Editing a minibinder against ATP synthase subunit delta, one step at a time

The target is ATP synthase subunit delta from a member of the Oscillospiraceae, and its sequence, which may be one domain of the protein, is: MAELAEKIYGDALFQSALEENKLEQVKAELDALTAVFQAEPAFLAMMDSPAMDAGDKQKILKETFAGSVEEILYNFLRILSDKRRMGLFLSIADQFGALYRQHLGLLEVEAVTAVAMSENQKQKLRDKLSELTGKQILLQNSVDASILGGVILKYNNQEINGSVREKLSALRHQIRGVIA
The binder is a 76-residue minibinder, and its starting sequence is: SKIFEKMEKLLEKSDKDESPAEILFKMYIEAKKDGDKEAVKFIRDLFVKLFKSPASNSKDFRKMMIKELRKELRKQ

Computed backbone of the complex, before any changes:
């Protein structure tokens, strides 16, 4: 139920931003607001709380965001507040981000390795992943000394199709040579 | 008012245990319970300021909140 709701809200916001030709602006504003809520989680708890009057929540949203963010995002926040769904905001922003990356042909990939990758190794991996996926790769490397070697690739399966997913599953064997 | 004085003490005391947003929300609940509409408005205005500048040092936010609060107390 919560998973379905976050997809519905995220898809709706994405479509509205796309139709208004405001996709980049709304994406940037969502990223900024995500940082706010991550830095101060009490804001989300407050906006979802029945202890704060709905009128006061709306006044805070209006004074903070009206005229400062795109109107579609401001209206979206009002709707989430009225429905007491502000607790889903981070998940909704994640859904929007996935649709945004899919729209731009981007794929975010985390490579977990036992030792840090050199820039040359990162570029070789980006090139190989781009070749297999047809997407521009946003690669981040994380180090986990406890793994036995090789690489663990983390990406959102929903951002790729099934035929590409099969190719990525097969890649693990080949990329050991690139990293090593 | 009693709400403003209590808020000032909490802000000066709670520099590591509670975030500024947590303190404001706590005092909002008390102000609503007391029917103190002036305090409610003041707290809403502080929330707006906090939302607009959340990446700042929490210490700087607390100083700003105390400064604004003391300004309001002088009007009393």
């Amino acid at each position: 139920m919560a998973e379905l709701a976050e997809k519905i809200y995220g898809d709706a916001l994405f479509q509205s931003a796309l139709e208004e030709n405001k996709l980049e602006q709304v994406k940037a504003e969502l990223d900024a607001l995500t940082a706010v809520f991550q830095a101060e989680p009490a804001f989300l708890a407050m906006m979802d709380s029945p202890a704060m009057d709905a009128g006061d929540k709306q006044k805070i949203l209006k004074e903070t965001f009206a005229g400062s963010v795109e109107e579609i995002l401001y209206n979206f926040l009002r709707i989430l507040s009225d429905k007491r769904r502000m607790g889903l905001f981070l998940s909704i922003a994640d859904q929007f981000g996935a649709l945004y990356r899919q729209h731009l042909g981007l794929l975010e990939v985390e490579a977990v390795t036992a030792v840090a990758m050199s820039e040359n190794q990162k570029q070789k991996l980006r090139d190989k992943l781009s070749e297999l996926t047809g997407k521009q790769i946003l690669l981040q490397n994380s180090v986990d000394a406890s793994i036995l070697g090789g690489v663990i690739l983390k990406y959102n399966n929903q951002e790729i199709n099934g035929s590409v997913r099969e190719k990525l599953s097969a890649l693990r064997h080949q990329i050991r040579g690139v990293i090593a | 008012s009693k709400i403003f004085e209590k808020m000032e003490k909490l802000l000066e005391k709670s520099d590591k245990d509670e975030s500024p947003a947590e303190i404001l929300f706590k005092m909002y609940i008390e102000a609503k319970k007391d029917g103190d509409k002036e305090a409610v408005k003041f707290i809403r205005d502080l929330f707006v300021k906090l939302f607009k500048s959340p990446a700042s040092n929490s210490k700087d936010f607390r100083k700003m909140m105390i400064k604004e609060l003391r300004k309001e107390l002088r009007k009393q």
Nothing here was measured in a laboratory: the structures and the outcomes are all computed, and whether any of these designs really binds is unknown.

Step 1. Two substitutions go into the binder's helix 2: A to K at position 21 and Y to V at position 28. A21 sits against the target's E40 and F43, and its backbone hydrogen-bonds to E40. Y28 lies against the target's M52 and D56, and its side chain hydrogen-bonds to D56 and to the backbone of D53. If I had to sum up this pair in a word, it'd be worse, and by a large predicted margin. The model no longer places the binder reliably, so there are no new contacts to read. One likely factor is that valine cannot make the hydrogen bonds that tyrosine made, though the two changes can't be separated. Neither is kept.

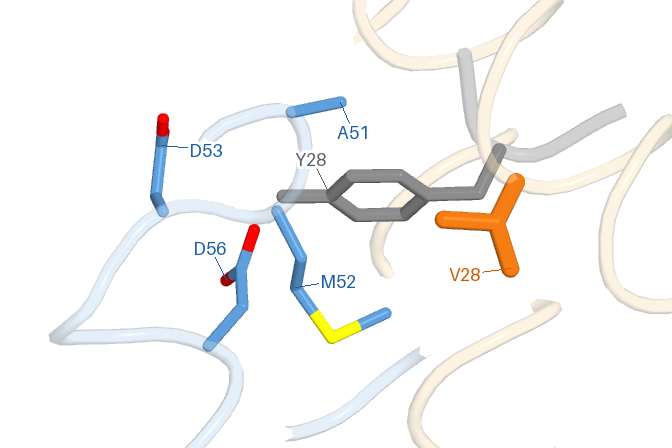
Y to V at position 28, laid onto the earlier design's pose, near the target's A51, M52, D53 and D56; the old side chain is gray, the new one orange and the target's residues blue. The close-ups each come from a single predicted structure, whose polar contacts are dashed; the text follows the consensus of the predictions, so the two can differ.

Step 2. The starting design is still the running best, and helix 2 changes again: F to V at position 25 and Y to L at position 28. F25 rests on the target's M46, S49 and M52, while Y28 makes the contacts described in step 1. When both are applied, contact with the target should weaken severely, according to the prediction. Again no trustworthy placement comes out. Leucine keeps some of tyrosine's bulk but none of its hydrogen bonding, and valine is much smaller than phenylalanine, so either loss could plausibly contribute. The running best stays as it was.

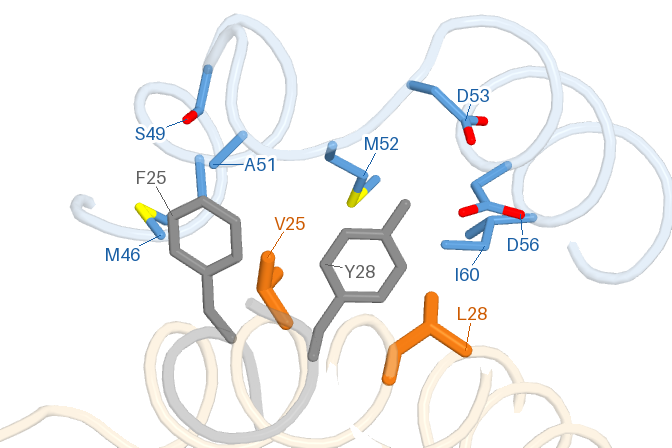
F to V at position 25 and Y to L at position 28, near the target's M46, M52, D53 and D56.

Step 3. Three substitutions arrive together: E to P at position 22, R to G at position 44 and F to H at position 51. E22, in helix 2, only grazes the target's E40 and A42. R44, in helix 3, forms a salt bridge with the target's D56 and lies along K59 and I60, although its charge matches that of K59. F51, also in helix 3, reaches F37, F43, I60, T64 and F65. Engagement of the target by this triple variant is predicted to wane drastically. The interface can't be read with any certainty. Glycine has no side chain with which to hold D56, which may be part of the cost, but proline in a helix and the more polar histidine are equally open to suspicion. All three are dropped.

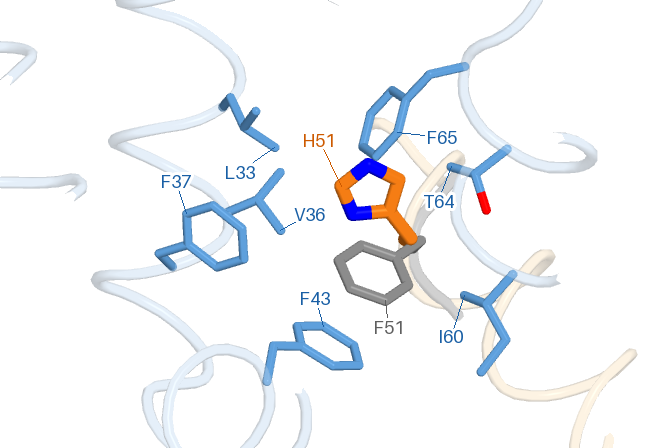
F to H at position 51, laid onto the earlier design's pose, near the target's F37, F43, I60, T64 and F65.

Step 4. This step pairs K to Y at position 32 with K to L at position 52. K32, in helix 2, forms a salt bridge with the target's D53. K52, in helix 3, lies against T64, and its side chain hydrogen-bonds to the backbone of E63. Following these two substitutions, predicted binding to the target is greatly reduced. The binder's position becomes too uncertain to list contacts. Both changes remove a positive charge from a side chain near acidic target residues, a reasonable suspect for the loss, but the step doesn't say which matters more. The running best is unchanged.

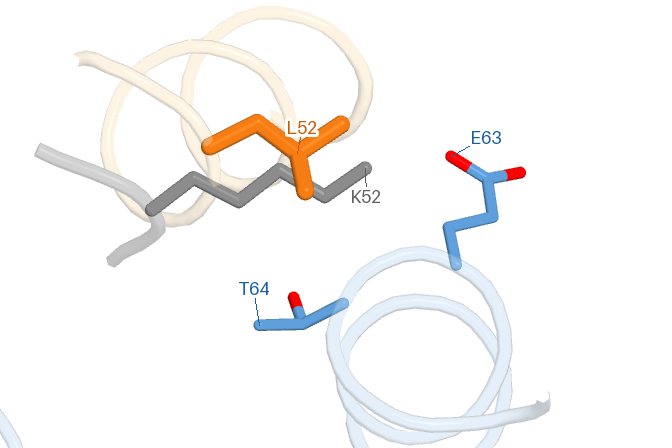
K to L at position 52, laid onto the earlier design's pose, near the target's E63 and T64.

Step 5. Next come F to W at position 25 and K to E at position 32. F25 is the ring resting on the target's M46, S49 and M52, and K32 is the partner of D53. In a word, I'd call this pair worse, and the predicted drop is large. No dependable set of contacts survives. Glutamate would put a negative charge near the negative D53, so repulsion is a likely contributor; whether the larger tryptophan ring also hurts can't be told from this pair. Neither goes forward.

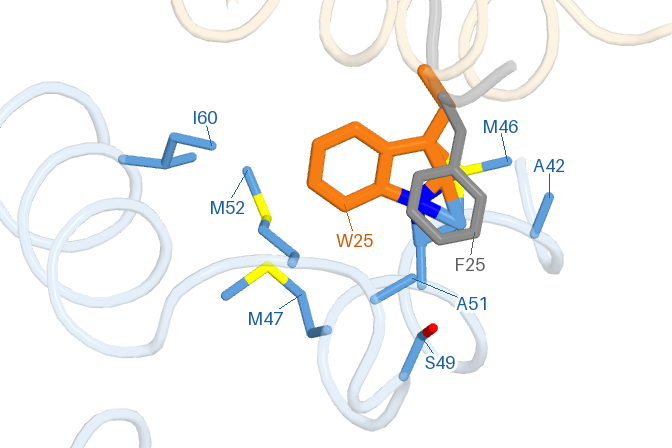
F to W at position 25, near the target's M46, S49, A51 and M52.

Step 6. Two helix 3 phenylalanines change: F to V at position 42 and F to L at position 51. F42 has no steady contact with the target, while F51 touches F37, F43, I60, T64 and F65. With both applied, contact with the target should persist about unchanged, the model suggests. L51 now touches V36, F43 and T64. Nearby, the binder's E22 gains contact with A42, and L50 moves from F43 to E40. Leucine is still greasy and fairly large, which may be why position 51 tolerates it here. With no clear gain, the running best stays as it was.

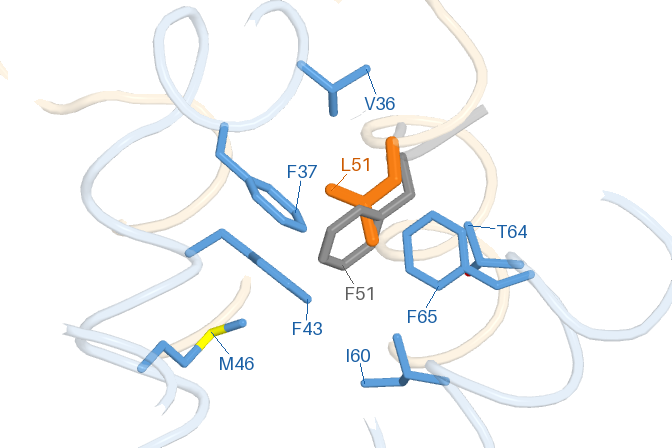
F to L at position 51, near the target's V36, F37, F43, I60 and T64.

Step 7. Helix 3 is edited again, with K to E at position 37 and F to V at position 51. K37 has no steady contact with the target, and F51 makes the same broad set of contacts as before. Engagement of the target by this variant is predicted to wane, a plain loss rather than a collapse. V51 keeps F43, T64 and F65 but loses F37 and I60. The binder's A21 picks up A42, and L50 again trades F43 for E40. Valine is smaller than leucine as well as phenylalanine, so it may fill the greasy surface less well, though the charge reversal at position 37 can't be excluded. Both are set aside.

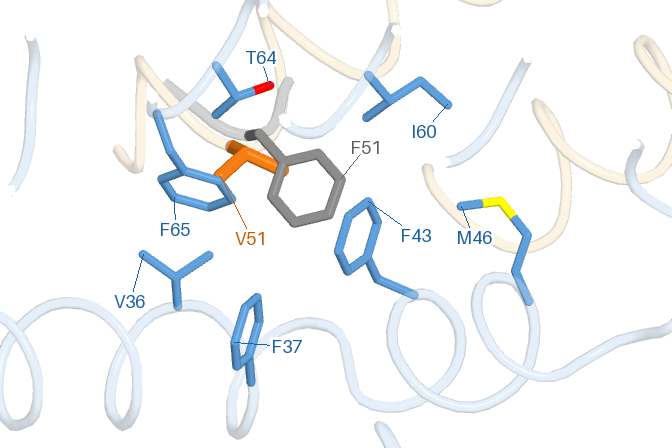
F to V at position 51, near the target's F37, F43, I60, T64 and F65.

Step 8. The same F to V at position 51 now comes with K to Y at position 32, which replaces the lysine bridged to the target's D53. Following this pair, predicted binding to the target is greatly reduced. The modelled placement is no longer reliable. Step 7 paired the same valine with a different partner and lost less, which points towards the change at position 32 as the heavier burden. Tyrosine carries no positive charge to pair with D53, a likely reason. The running best holds.

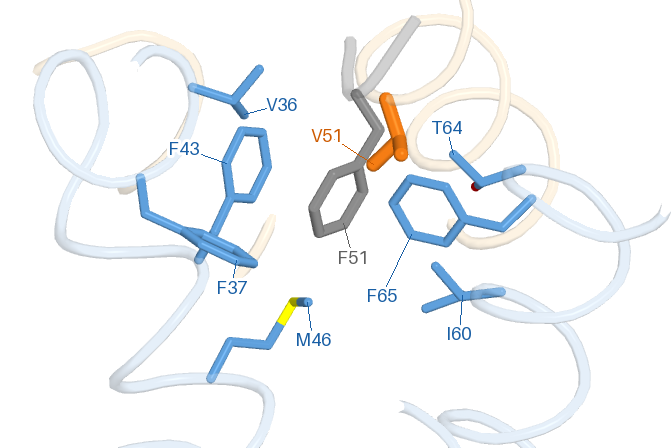
F to V at position 51, laid onto the earlier design's pose, near the target's F43, I60, T64 and F65.

Step 9. Attention moves to the start of helix 2, with S to V at position 19 and P to A at position 20. S19, in the loop just before the helix, hydrogen-bonds to the target's E40, and P20 lightly brushes the same residue. Worse is the word for this pair, and the predicted fall is large. No settled interface remains to describe. Valine's side chain cannot hydrogen-bond to E40, which may explain part of the fall, but the proline change came with it. Neither is retained.

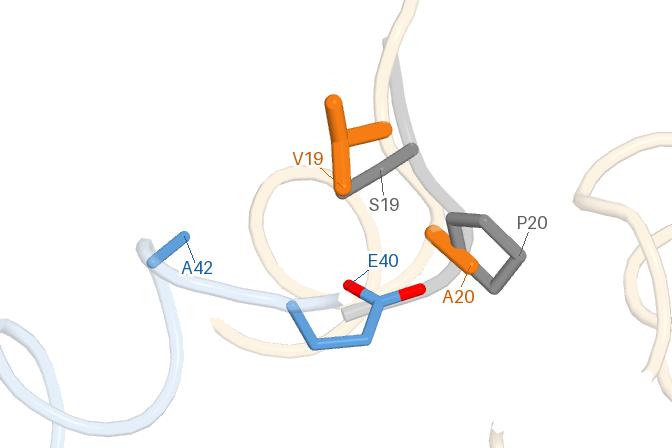
S to V at position 19 and P to A at position 20, near the target's E40 and A42.

Step 10. Three substitutions are made: F to L at position 25, K to E at position 32 and L to I at position 50. F25 sits on M46, S49 and M52, K32 bridges to D53, and L50, in helix 3, touches F43. When all three are applied, contact with the target should weaken severely, by the model's reckoning. The contacts can't be assigned. As in step 5, glutamate near D53 invites charge repulsion, while the effects of the two milder, greasy-for-greasy swaps stay hidden. The starting design remains the running best.

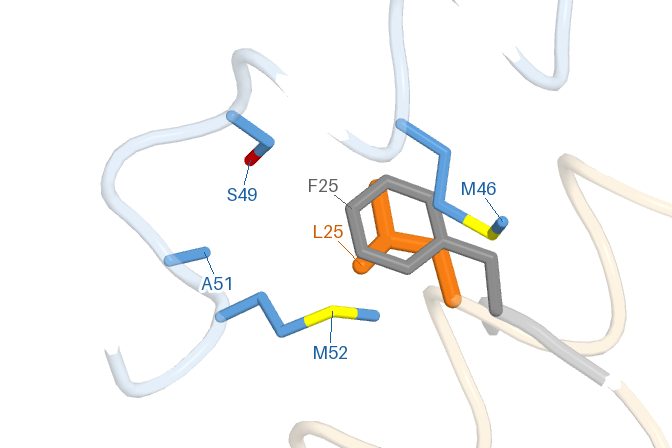
F to L at position 25, near the target's M46, S49, A51 and M52.

Step 11. F to L at position 25 returns, this time beside Y to K at position 28. These replace the ring on M46, S49 and M52 and the tyrosine that touches M52 and D56 while hydrogen-bonding to D56 and the D53 backbone. Engagement of the target by this double variant is predicted to wane drastically. Its placement is too unsure to interpret. Lysine could in principle attract the nearby acids, yet it lacks tyrosine's aromatic ring, and the result gives no sign that charge makes up for that. Both are discarded.

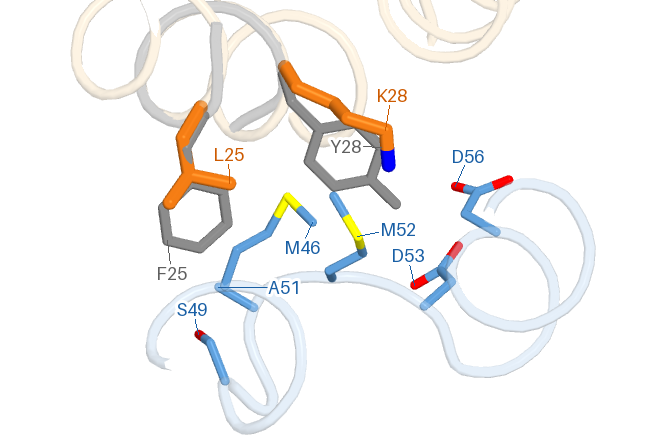
F to L at position 25 and Y to K at position 28, laid onto the earlier design's pose, near the target's M46, M52, D53 and D56.

Step 12. Two helix 3 phenylalanines are replaced: F to I at position 47 and F to L at position 51. F47 touches the target's F43, M46, M52 and I60, and F51 covers F37, F43, I60, T64 and F65. Following this pair, predicted binding to the target is enhanced. I47 keeps F43, M46 and I60 but gives up M52, and L51 keeps F43 and T64. The binder's A21 and L50 both leave F43, for A42 and E40 respectively. Fewer contacts with a better result means the contacts don't explain the gain. Both substitutions are carried forward, and this design becomes the running best.

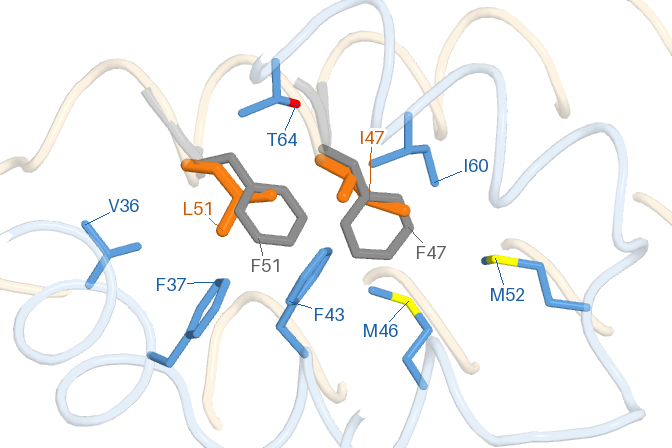
F to I at position 47 and F to L at position 51, near the target's F43, M46, M52, I60 and T64.

Step 13. Onto that new design go F to D at position 25, Y to F at position 28 and L to H at position 50. F25 and Y28 make their familiar contacts, and L50 now touches E40. In a word, this trio is worse, with a large predicted loss. The binder shifts to a different place on the target: D25 forms a salt bridge with K83, F28 touches L4 and I8, and H50 touches I79. A charged aspartate suits the greasy M46 and M52 poorly, which may help push the binder away, but three changes share the blame. None is kept.

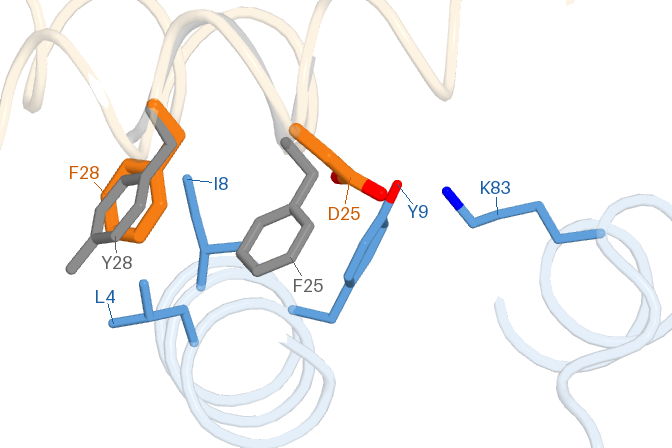
F to D at position 25 and Y to F at position 28, with the earlier binder laid onto the variant's pose, near the target's L4, I8 and K83.

Step 14. The step 12 design now receives E to G at position 22, R to K at position 44 and L to M at position 50. E22 only skims A42, R44 bridges to D56 and lies along K59 and I60, and L50 touches E40. When all three are applied, contact with the target should persist about unchanged, on the model's evidence. K44 keeps the D56 salt bridge and the I60 contact but leaves K59, and M50 reaches both E40 and F43. G22 skims A42 as before, while the binder's P20 gains E40 and A21 gains F43. Lysine preserves the positive charge, which probably helps position 44 accept it. The running best stays.

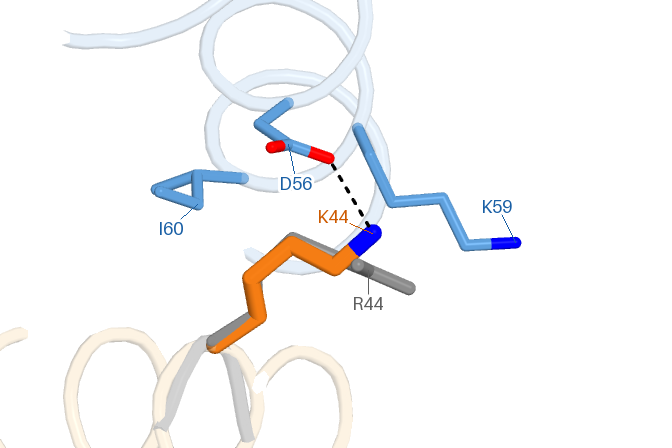
R to K at position 44, near the target's D56, K59 and I60.

Step 15. Three more substitutions are tried on the step 12 design: A to M at position 21, I to A at position 43 and E to A at position 72. A21 touches only A42, while I43, in helix 3, and E72, in helix 4, have no steady contact with the target. Engagement of the target by this variant is predicted to intensify. M21 now reaches E40, A42, F43 and M46; positions 43 and 72 still make no steady contact. Methionine's longer, greasy side chain offers a likely reason, although the other two changes may also play a part. All three are carried forward into a new running best.

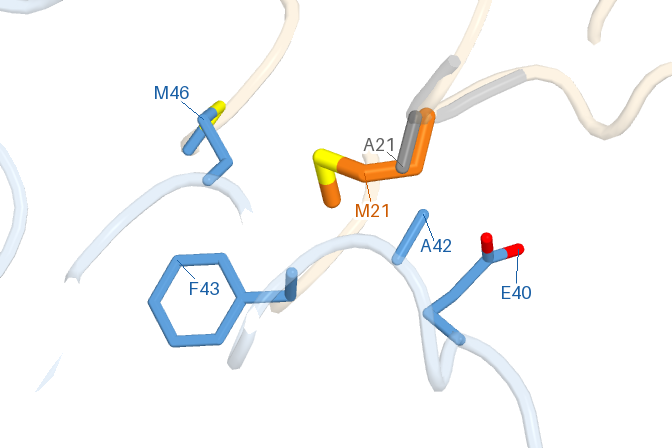
A to M at position 21, near the target's E40, A42, F43 and M46.

Step 16. Building on step 15, this one combines E to H at position 30, P to A at position 54 and F to K at position 61. E30, in helix 2, and F61, in helix 4, have no steady contact with the target, while P54, in a loop, touches V36. Following these substitutions, predicted binding to the target is reduced, a plain loss. A54 merely skims V36, A39 and E40, and M21 loses its contact with E40. Alanine is smaller than proline, which may weaken the hold on V36, but the other two changes could also matter. None is kept.

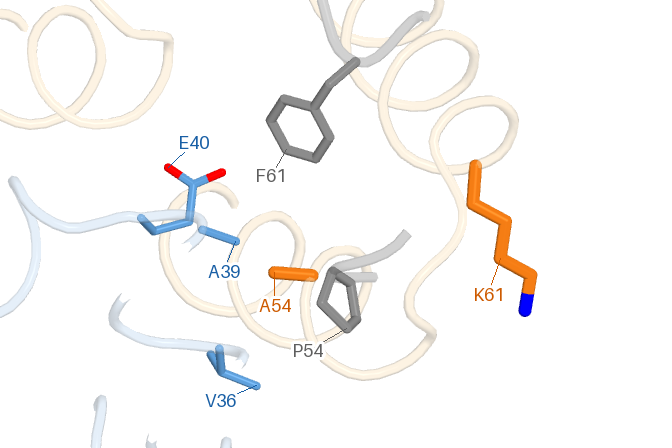
P to A at position 54 and F to K at position 61, near the target's V36, A39 and E40.

The overall best is therefore the step 15 design, predicted to be far better than the start. It carries A21M, I43A, F47I, F51L and E72A, and its sequence is: SKIFEKMEKLLEKSDKDESPMEILFKMYIEAKKDGDKEAVKFARDLIVKLLKSPASNSKDFRKMMIKELRKALRKQ

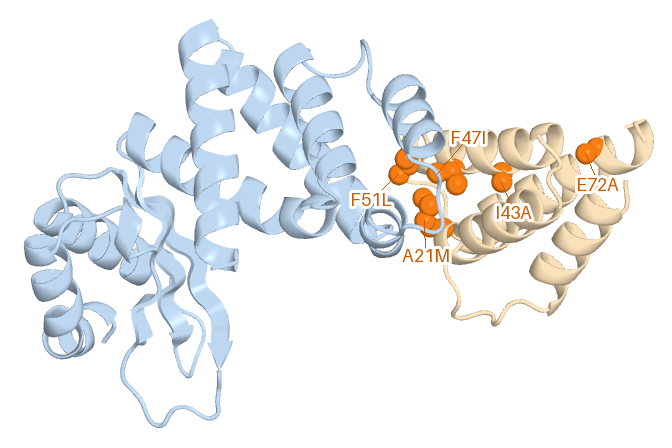
The whole final complex, with the target in pale blue, the binder in pale orange and the side chains that differ from the start as orange spheres.

What does this target want from a binder? The predictions favor greasy side chains set against its F43, M46, M52 and I60, ringed by polar and positive ones that answer its acids.

On helix 2, position 25 favors phenylalanine: valine, leucine, tryptophan and aspartate all sit in variants with large predicted losses, though never alone. Position 28 favors tyrosine, which combines an aromatic ring with hydrogen bonding; valine, leucine, lysine and phenylalanine all fare badly there, again only in company. Position 32 favors a positive charge facing D53, and tyrosine or glutamate is best avoided. Position 21 seems to reward a long, greasy methionine, while lysine appears only in a failing pair. Just before the helix, keeping S19 and P20 looks prudent, since their one joint change is costly.

On helix 3, position 44 favors a positive side chain near D56: lysine appears tolerable, while glycine appears only in a failing trio. Position 51 accepts leucine, but valine and histidine accompany losses. Isoleucine at position 47 belongs to an improving pair, without proof that it drives the gain. Position 50 tolerates leucine or methionine, while isoleucine and histidine occur only in poor combinations. K52 and the loop residue P54 are worth keeping on present evidence, although each was changed only once and never alone.

The broad lesson is to match charge to the acids, keep the ring and hydrogen bonds of Y28, and fill the greasy surface without assuming that bigger is better. Steps 6 and 12 show that trimming a large aromatic can be harmless or even part of a predicted gain. Testing these substitutions one at a time would show which of them truly matter.